# Side-chain changes in a nanobody designed against a peroxiredoxin

The target is a thioredoxin-dependent peroxiredoxin from unclassified Halobacteriales, or possibly one domain of it.

Target sequence: MLSEGDTAPDFVLPGTDGDEIGLFALADALEQGPAVIAFYRFDFHPACTDQVCAIRDLEWFEFMAGTRTVAISTDSAFSHRAFAREHDIDFPLLSDDTGTVSDTYGVLSDGVADHGLVSNRATFVVDTDWTVRYAWAADDLDDKPDLRPVKRTLESMA

Starting nanobody, numbered sequentially along the chain: EVQLQASGGGLVQPGGSLRLSCAASGIDVSRVTMSWYRQAPGKQREVVATIRRIGIEGYQDSVEGRFTISRDMAKNTVYLQMNSLKPEDTAVYFCNAVRYSLRLASYWGQGTQVTVSS

Structure prediction before any mutation:
């Protein structure tokens, strides 16, 4: 897994904000500000829904202009669009269907519940200079992210 | 072409109120994140208030409870109601629109001066 101080890998992934389906480029986002990158296992799974909705509900207002939040799973962008519409997700959900980006971040699982490539639950903060400023990954299926350290990291970078 | 026109600034005594307006064209204020920023002389521009397309509002700690962001969809306009104004609120105020879609786009309006002095 990537650690604090590592250089974050670049990526371009298909995804959606619940409306259009298209491409997201990390490089374009980092030109505007830091990125919060969350990885999760499955659209519509109760624990993953709680995770993505907790991110949606967190008041990030001090960093909203320029700070990009995205969440990544190996589900298709079409699954993501339905998921975002169901739960009013207003940030991009990205499809890492080959598992390649999850693997480069060191958070790819080799199968969960007889599914092939599945992204583990993880959270990264990437600065505009491509430096990882925060890294966390779940050790087991029931680990829940604590978003307070993510907020503190963003505040320290302001 | 996207244009944001901020207005409503002026000189006001401490404890007074002002309402800033940001009229938008070329974008729909209901489909983007709208924000108010301010910049005092010699200071960095800072976010004051934001409203996400899903309606969630956010405020800087120093203005929470005193300032209110709102949208008028019919006029495609965003407001900042500023109450209980303090001298430290003196700044040029700017409105900003950010499309948090897959292609990030950020747009800025011209500023409007707010001066709070006795």
């Amino acid at each position: 897994m990537l650690s604090e101080g590592d250089t974050a890998p670049d990526f371009v992934l298909p995804g959606t904000d619940g409306d259009e389906i298209g491409l997201f480029a990390l490089a374009d986002a980092l030109e505007q500000g830091p990125a919060v990158i969350a990885f999760y296992r499955f659209d519509f799974h109760p624990a993953c829904t709680d995770q993505v909705c907790a991110i949606r509900d967190l008041e990030w207002f001090e960093f909203m202009a320029g700070t990009r939040t995205v969440a990544i799973s190996t589900d298709s962008a079409f699954s993501h669009r339905a998921f975002a519409r169901e739960h009013d997700i207003d940030f991009p959900l990205l499809s890492d269907d080959t598992g390649t980006v999850s693997d480069t971040y060191g958070v790819l699982s080799d199968g969960v519940a007889d599914h092939g490539l599945v992204s583990n639950r993880a959270t990264f903060v990437v600065d505009t200079d491509w430096t990882v400023r925060y890294a966390w990954a779940a050790d087991d299926l029931d680990d829940k992210p604590d978003l307070r350290p993510v907020k503190r990291t963003l505040e320290s970078m302001a | 072409e996207v244009q944001l026109q901020a207005s409503g600034g002026g000189l006001v005594q401490p404890g007074g109120s002002l309402r800033l307006s940001c009229a938008a064209s070329g974008i729909d204020v209901s489909r983007v994140t709208m924000s108010w920023y301010r910049q005092a002389p010699g200071k960095q521009r800072e976010v004051v208030a934001t409203i996400r397309r899903i309606g969630i509002e956010g405020y800087q700690d120093s203005v929470e409870g005193r300032f209110t962001i709102s949208r008028d969809m019919a006029k495609n306009t965003v407001y900042l109601q500023m109450n209980s104004l303090k001298p430290e609120d003196t700044a040029v105020y700017f409105c900003n629109a950010v499309r948090y879609s897959l292609r990030l786009a950020s747009y800025w309006g011209q500023g409007t001066q707010v001066t709070v002095s006795s």

Every structure and effect described here comes from computational prediction, not measurement.

## Round 1. L102F

The first swap replaces Leu102 in the binder's CDR3, which lies against target residues Gly15, Thr16, Ile21, Gly22, Phe24 and Pro92. Predicted binding is essentially unchanged. Phe102 keeps only the Gly22 contact, while the binder's Leu104 gains one with the target's Ala29. The aromatic ring brings no apparent benefit, and the starting sequence remains the working design.

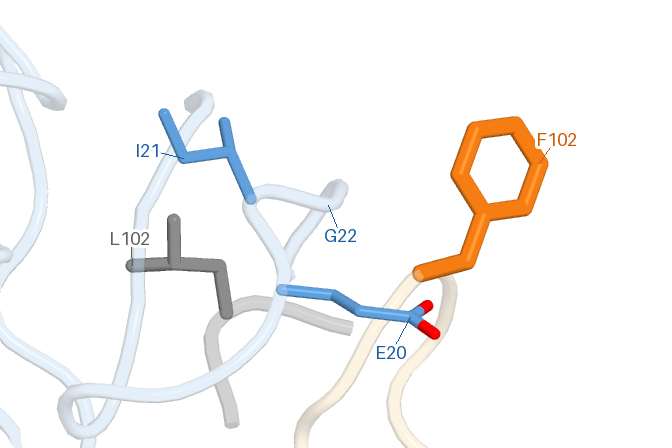
L102F near target Glu20, Ile21 and Gly22, with the old binder laid onto the new pose, the old side chain gray, the new one orange and target residues blue. Each close-up shows one of several predicted models, with close polar atoms joined by dashes; a bond that most other predictions lack is treated as absent in the text.

## Round 2. R31S, I56V and G58I

Arg31 in CDR1 forms a salt bridge with the target's Asp19, while Ile56 and Gly58 in CDR2 only graze the target's Arg56 and Phe61, respectively. With all three replaced, predicted affinity is lower. The variant cannot be placed reliably on the target. Losing the charge pair or crowding position 58 could be responsible, but the effects cannot be separated.

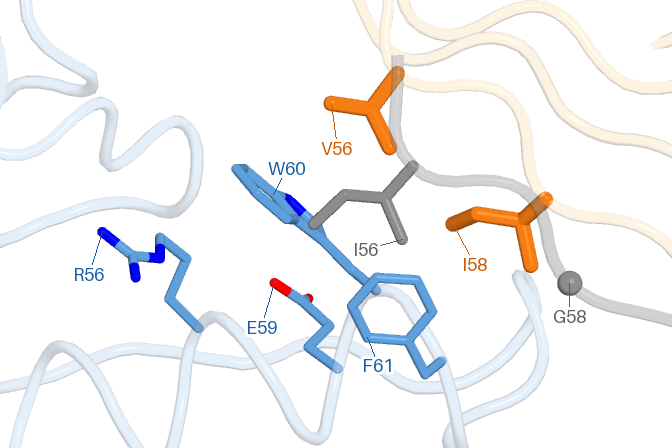
I56V and G58I with target Arg56, Glu59, Trp60 and Phe61.

## Round 3. R52E and L104Y

Arg52 in CDR2 pairs with the target's Asp90 and hydrogen-bonds to its backbone at Arg56. Leu104 in CDR3 rests against the target's Gln32 and Arg68. The double swap is expected to reduce affinity sharply, and no dependable pose emerges. Glutamate would turn the attraction to Asp90 into repulsion, a likely cause, although the tyrosine may contribute.

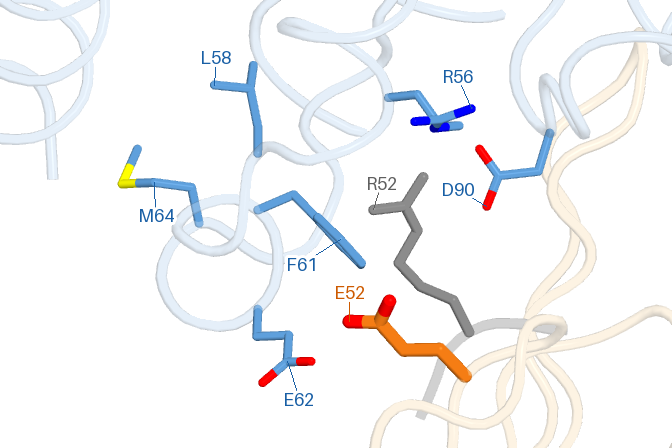
R52E with target Arg56, Leu58, Phe61, Glu62, Met64 and Asp90.

## Round 4. R103S

Arg103 in CDR3 has no consistent partner on the target. Replacing it with serine leaves predicted binding about the same. Ser103 finds no partner either, suggesting that this side chain matters little to the interface, and the swap is not kept.

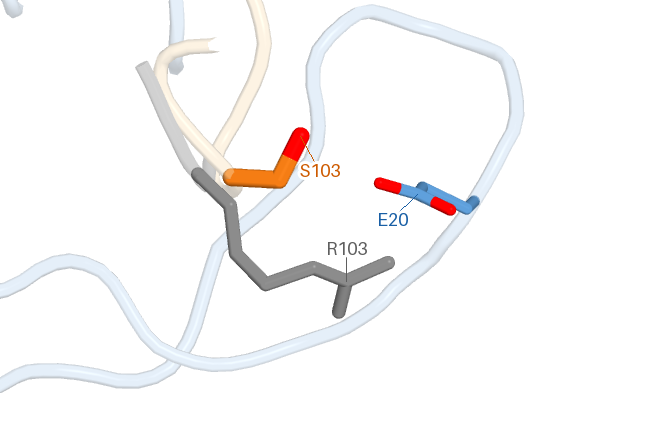
R103S and target Glu20.

## Round 5. Y100N and L104R

Both Tyr100 and Leu104 in CDR3 lean on the target's Arg68, a strand residue, and Leu104 also touches its Gln32. The variant is predicted to bind more tightly and becomes the working design.

Asn100 hydrogen-bonds to Arg68 and to the target backbone at Asp90. Arg104 hydrogen-bonds to Gln32 and lies against the target's Gly66 and Arg68, despite sharing the latter's charge. The binder's Ile54 also gains contact with the target's Asp88. Adding hydrogen bonds on this polar surface plausibly explains the gain, though neither swap can be credited alone.

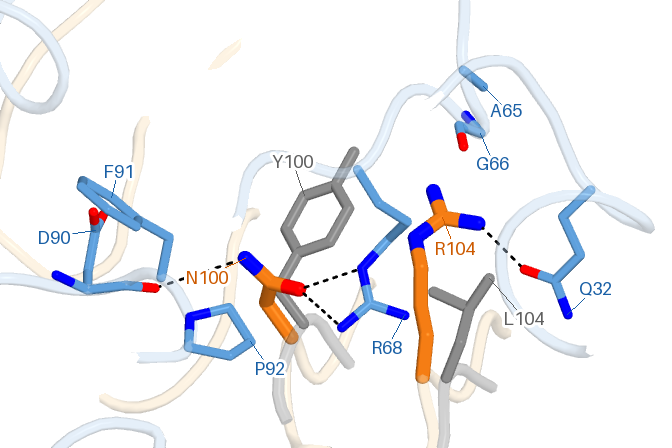
Y100N and L104R with target Gln32, Ala65, Gly66, Arg68, Asp90, Phe91 and Pro92.

## Round 6. I54D

Ile54 in CDR2 nestles against three charged target residues, Arg56, Asp88 and Asp90. With aspartate in its place, predicted binding is reduced.

Asp54 forms a salt bridge with Arg56 but sits close to the negative Asp88. The binder's Thr33 and Tyr37 gain contacts at target Glu59 and Phe63, yet its Arg52 loses the Asp90 salt bridge and its Arg53 loses a hydrogen bond to the target's Asp17 backbone. The new charge pair seems too little to offset repulsion and the disturbance of its neighbors.

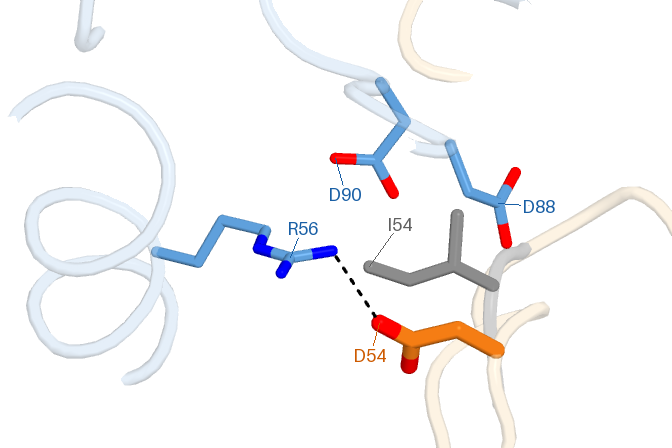
I54D with target Arg56, Asp88 and Asp90.

## Round 7. N100V

Asn100 in CDR3 links the target's Arg68 and Asp90 backbone through hydrogen bonds. The valine variant is predicted to bind more weakly. Val100 merely brushes target Asp17, Glu62, Arg68 and Asp90. Its side chain cannot form hydrogen bonds, which supports the view that the asparagine amide is useful here.

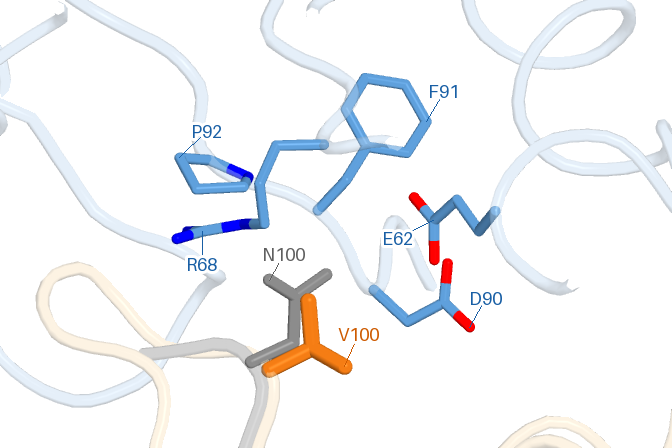
N100V with target Glu62, Arg68, Asp90, Phe91 and Pro92.

## Round 8. L102F

Phenylalanine returns to CDR3 position 102, where leucine now contacts target Gly15, Thr16, Gly22 and Pro92. In this background, predicted affinity is lower. The ring reaches the target's Glu20, Leu23 and Phe24 and leaves Pro92. Broader contact evidently does not guarantee a better fit, and the contacts do not explain why this swap was neutral earlier.

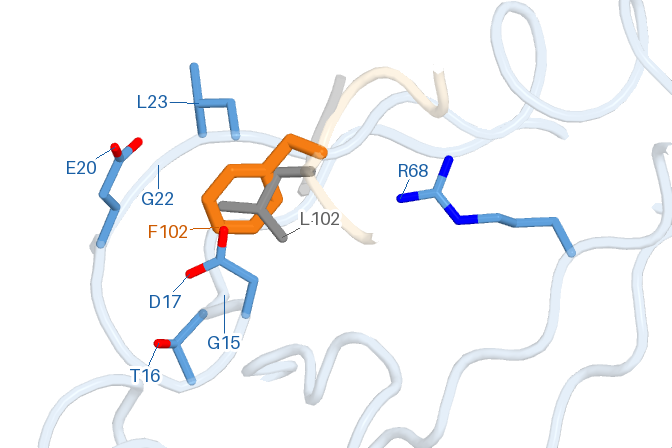
L102F with target Gly15, Thr16, Asp17, Glu20, Gly22, Leu23 and Arg68.

## Round 9. T50D and R52Y

In CDR2, Thr50 lies against Phe61 on a target helix. Arg52 pairs with the target's Asp90 and hydrogen-bonds to its backbone at Arg56 and Leu58. Predicted binding is greatly reduced by the two swaps, and the pose becomes uncertain. Either could be costly, since one puts a charge beside a hydrophobic ring and the other removes a salt bridge.

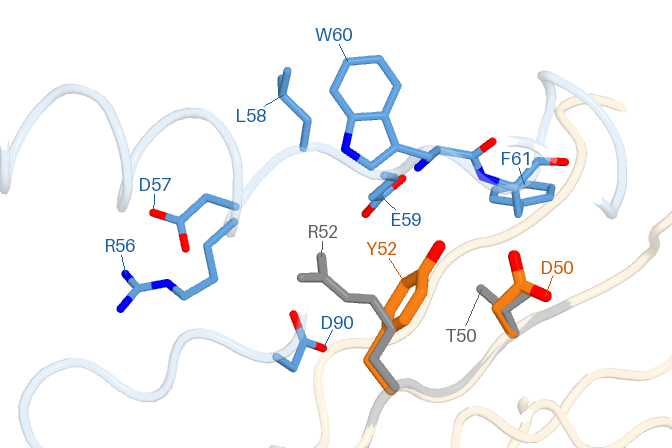
T50D and R52Y laid onto the earlier design's pose, with target Arg56 through Phe61 and Asp90.

## Round 10. L102P

Proline replaces Leu102, the CDR3 residue touching target Gly15, Thr16, Gly22 and Pro92. Predicted affinity is much higher, and this variant becomes the working design.

Pro102 retains the first three contacts and exchanges Pro92 for the target's Leu23 and Phe24. Phenylalanine reached these same strand residues in round 8 without benefit, so the contacts alone are not the explanation. Proline's compact ring may sit more snugly on the glycine-containing surface, and its restricted backbone may hold the loop in a suitable shape.

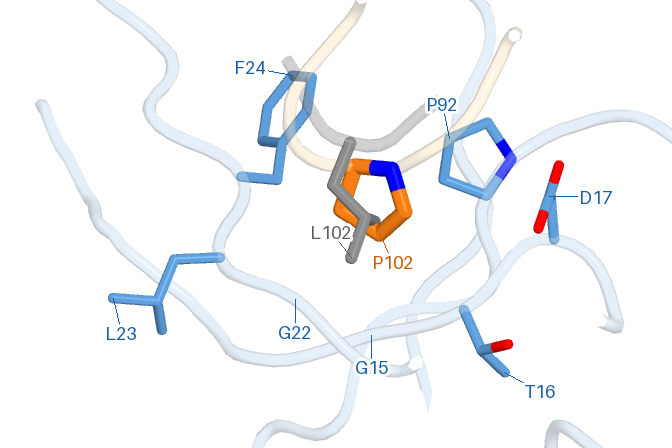
L102P with target Gly15, Thr16, Asp17, Gly22, Leu23, Phe24 and Pro92.

## Round 11. E57P and P102L

Glu57 in CDR2 only skims the target's Glu59, whereas Pro102 in CDR3 covers target Gly15, Thr16 and Gly22 through Phe24. The variant is predicted to bind far more weakly. Pro57 stays marginal, and Leu102 resumes its earlier contacts. Undoing the swap from round 10 probably accounts for much of the loss, though proline in CDR2 may add to it.

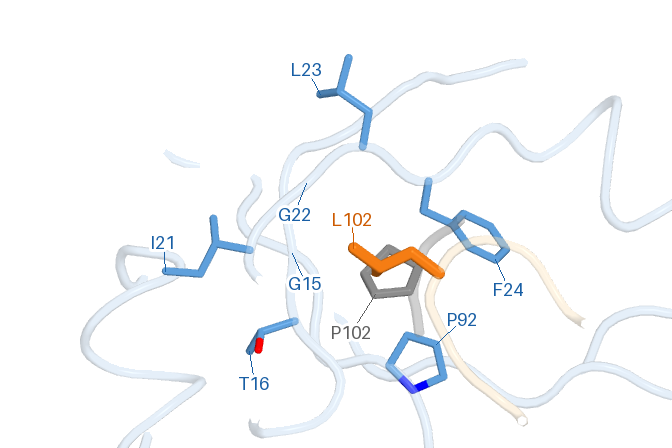
P102L with target Gly15, Thr16, Ile21 through Phe24 and Pro92.

## Round 12. R52P and I56T

These CDR2 swaps replace Arg52, with its bonds to target Arg56, Leu58 and Asp90, and Ile56, which now rests on target Asp57 and Glu59. Predicted affinity is much lower, with no well-defined pose. Proline cannot supply arginine's charge or hydrogen bonds and may distort the backbone. The pattern across rounds 3, 9 and 12 implicates Arg52, although it is never changed alone.

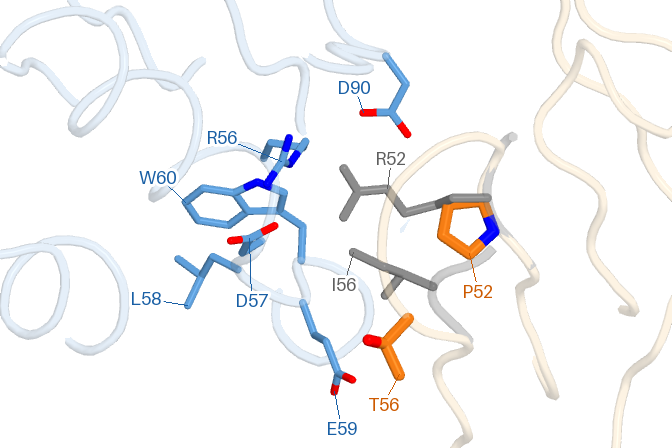
R52P and I56T laid onto the earlier design's pose, with target Arg56 through Trp60 and Asp90.

## Round 13. T33D, E57T and S101G

Thr33 in CDR1 makes no lasting contact, Glu57 in CDR2 grazes the target's Glu59, and Ser101 in CDR3 forms a backbone hydrogen bond with the target's Arg68. Predicted binding is improved, and all three swaps enter the working design.

Gly101 preserves the backbone bond, and Thr57 remains peripheral. Asp33 lies near the target's Asp90, which would ordinarily be unfavorable. The new contacts arise elsewhere: the binder's Arg52 meets the target's Met64, and its Arg104 hydrogen-bonds to that residue's backbone. Glycine may let CDR3 settle differently, or removing Glu57 may ease repulsion, but no swap is isolated.

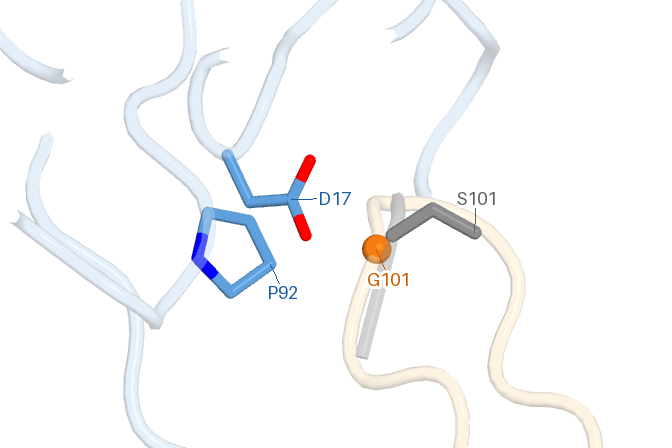
S101G with target Asp17 and Pro92.

## Round 14. A105R

Ala105 in CDR3 does not engage the target consistently. Arginine here leaves predicted affinity practically unchanged. It just reaches the target's Glu20 without forming a salt bridge, apparently too slight an encounter to matter, so alanine stays.

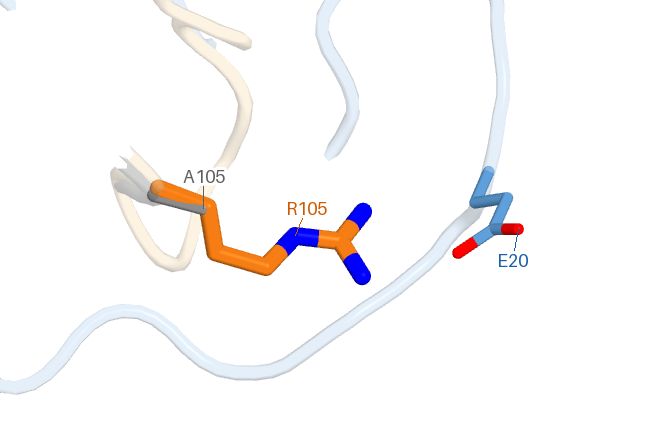
A105R and target Glu20.

## Round 15. R53V

Arg53 in CDR2 forms a salt bridge with the target's Asp17, hydrogen-bonds to its backbone at Asp17 and Ile89, and lies against its Asp90. Valine is expected to reduce affinity greatly, and the complex can no longer be modelled with confidence. This single swap suggests that a long, positive hydrogen-bond donor is needed to span these two acidic target loops.

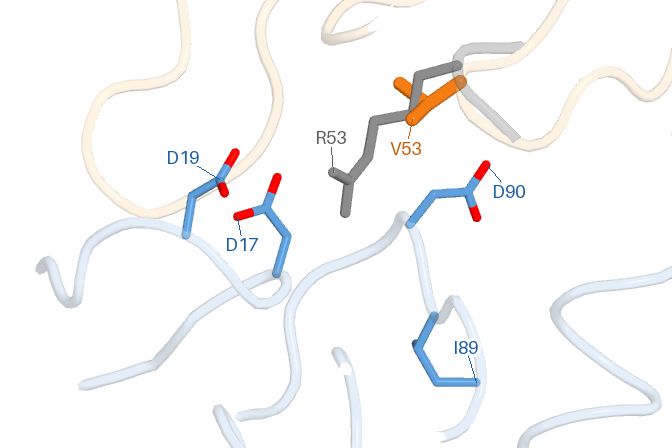
R53V laid onto the earlier design's pose, with target Asp17, Asp19, Ile89 and Asp90.

## Round 16. G58K and N100Q

Gly58 in CDR2 lightly touches the target's Phe61, and Asn100 in CDR3 bonds to the target's Arg68 and Asp90 backbone. Together the swaps give much lower predicted affinity and no trustworthy pose. Glutamine may be too long to reproduce asparagine's bonds, or lysine may not fit beside Phe61. Round 2 also enlarged position 58, again alongside other swaps.

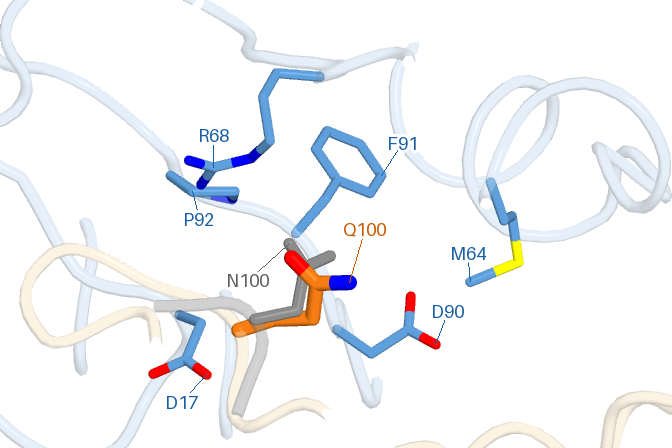
N100Q laid onto the earlier design's pose, with target Asp17, Met64, Arg68, Asp90, Phe91 and Pro92.

## Round 17. I54S, P102L and R104K

Ile54 in CDR2 contacts target Arg56, Asp88 and Asp90. In CDR3, Pro102 covers the target strands around Gly15 and Gly22, and Arg104 touches the target's Arg68 and bonds to its Met64 backbone. Predicted binding is strongly reduced.

Ser54 only brushes the target's Asp57, and Leu102 gives up the target's Leu23 and Phe24 for Glu20 and Pro92. Lys104 keeps the Met64 bond and adds one to the target's Thr67 backbone. The binder's Arg52 and Arg53 lose their salt bridges to Asp90 and Asp17, while Arg53 pairs with Asp88 instead and Asn100 gains contacts with Asp90. Losing both Pro102 and Ile54 is the likeliest cause, given rounds 6 and 10.

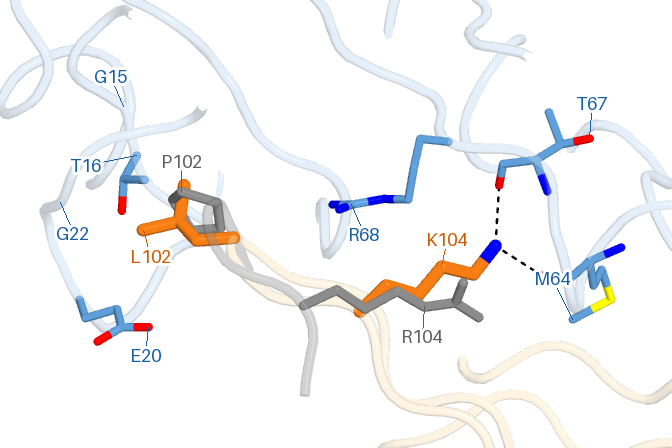
P102L and R104K with target Gly15, Thr16, Glu20, Gly22, Met64, Thr67 and Arg68.

## The final design and the target's preferences

The best design is that of round 13, carrying T33D, E57T, Y100N, S101G, L102P and L104R. It has a confidently modelled interface and is predicted to bind far more tightly than the starting nanobody.

Final sequence: EVQLQASGGGLVQPGGSLRLSCAASGIDVSRVDMSWYRQAPGKQREVVATIRRIGITGYQDSVEGRFTISRDMAKNTVYLQMNSLKPEDTAVYFCNAVRNGPRRASYWGQGTQVTVSS

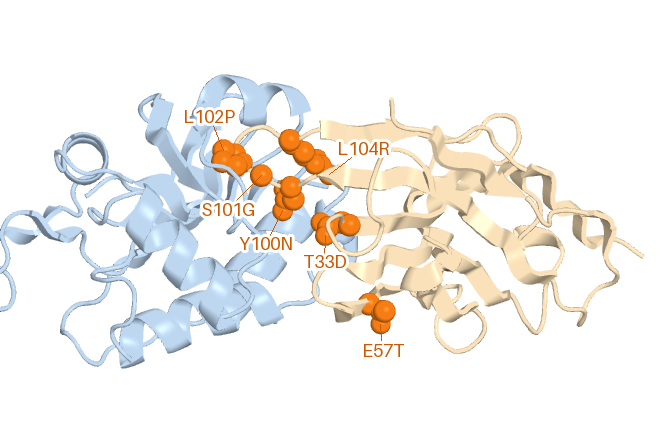
The final complex, with the target pale blue, the binder pale orange and side chains that differ from the start shown as orange spheres.

The predictions favor a binder that meets the target's acidic loops with arginines: Arg53 at Asp17, Arg52 at Asp90 and, on weaker evidence, Arg31 at Asp19. Beside them, the nonpolar Ile54 appears to help keep the CDR2 salt bridges in place. The binder's Tyr37, Val47, Thr50 and Gln60 provide uncharged contacts with the target's Phe61, Met64 and Ala65.

In CDR3, the predictions favor a short amide at position 100 to link the target's Arg68 and Asp90 backbone, and a compact, rigid proline at 102 against the target strands. Glycine suffices at 101, where the bond uses the backbone, and arginine at 104 can reach the target's Met64 backbone. The swaps tried at 103 and 105 make little difference.

The changes to avoid, on these predictions, are removing either CDR2 arginine, or placing an acid at 54, valine at 100 or a larger hydrophobic side chain at 102. A charge at 50 and bulk at 58 are also suspect, though both appear only in combined swaps.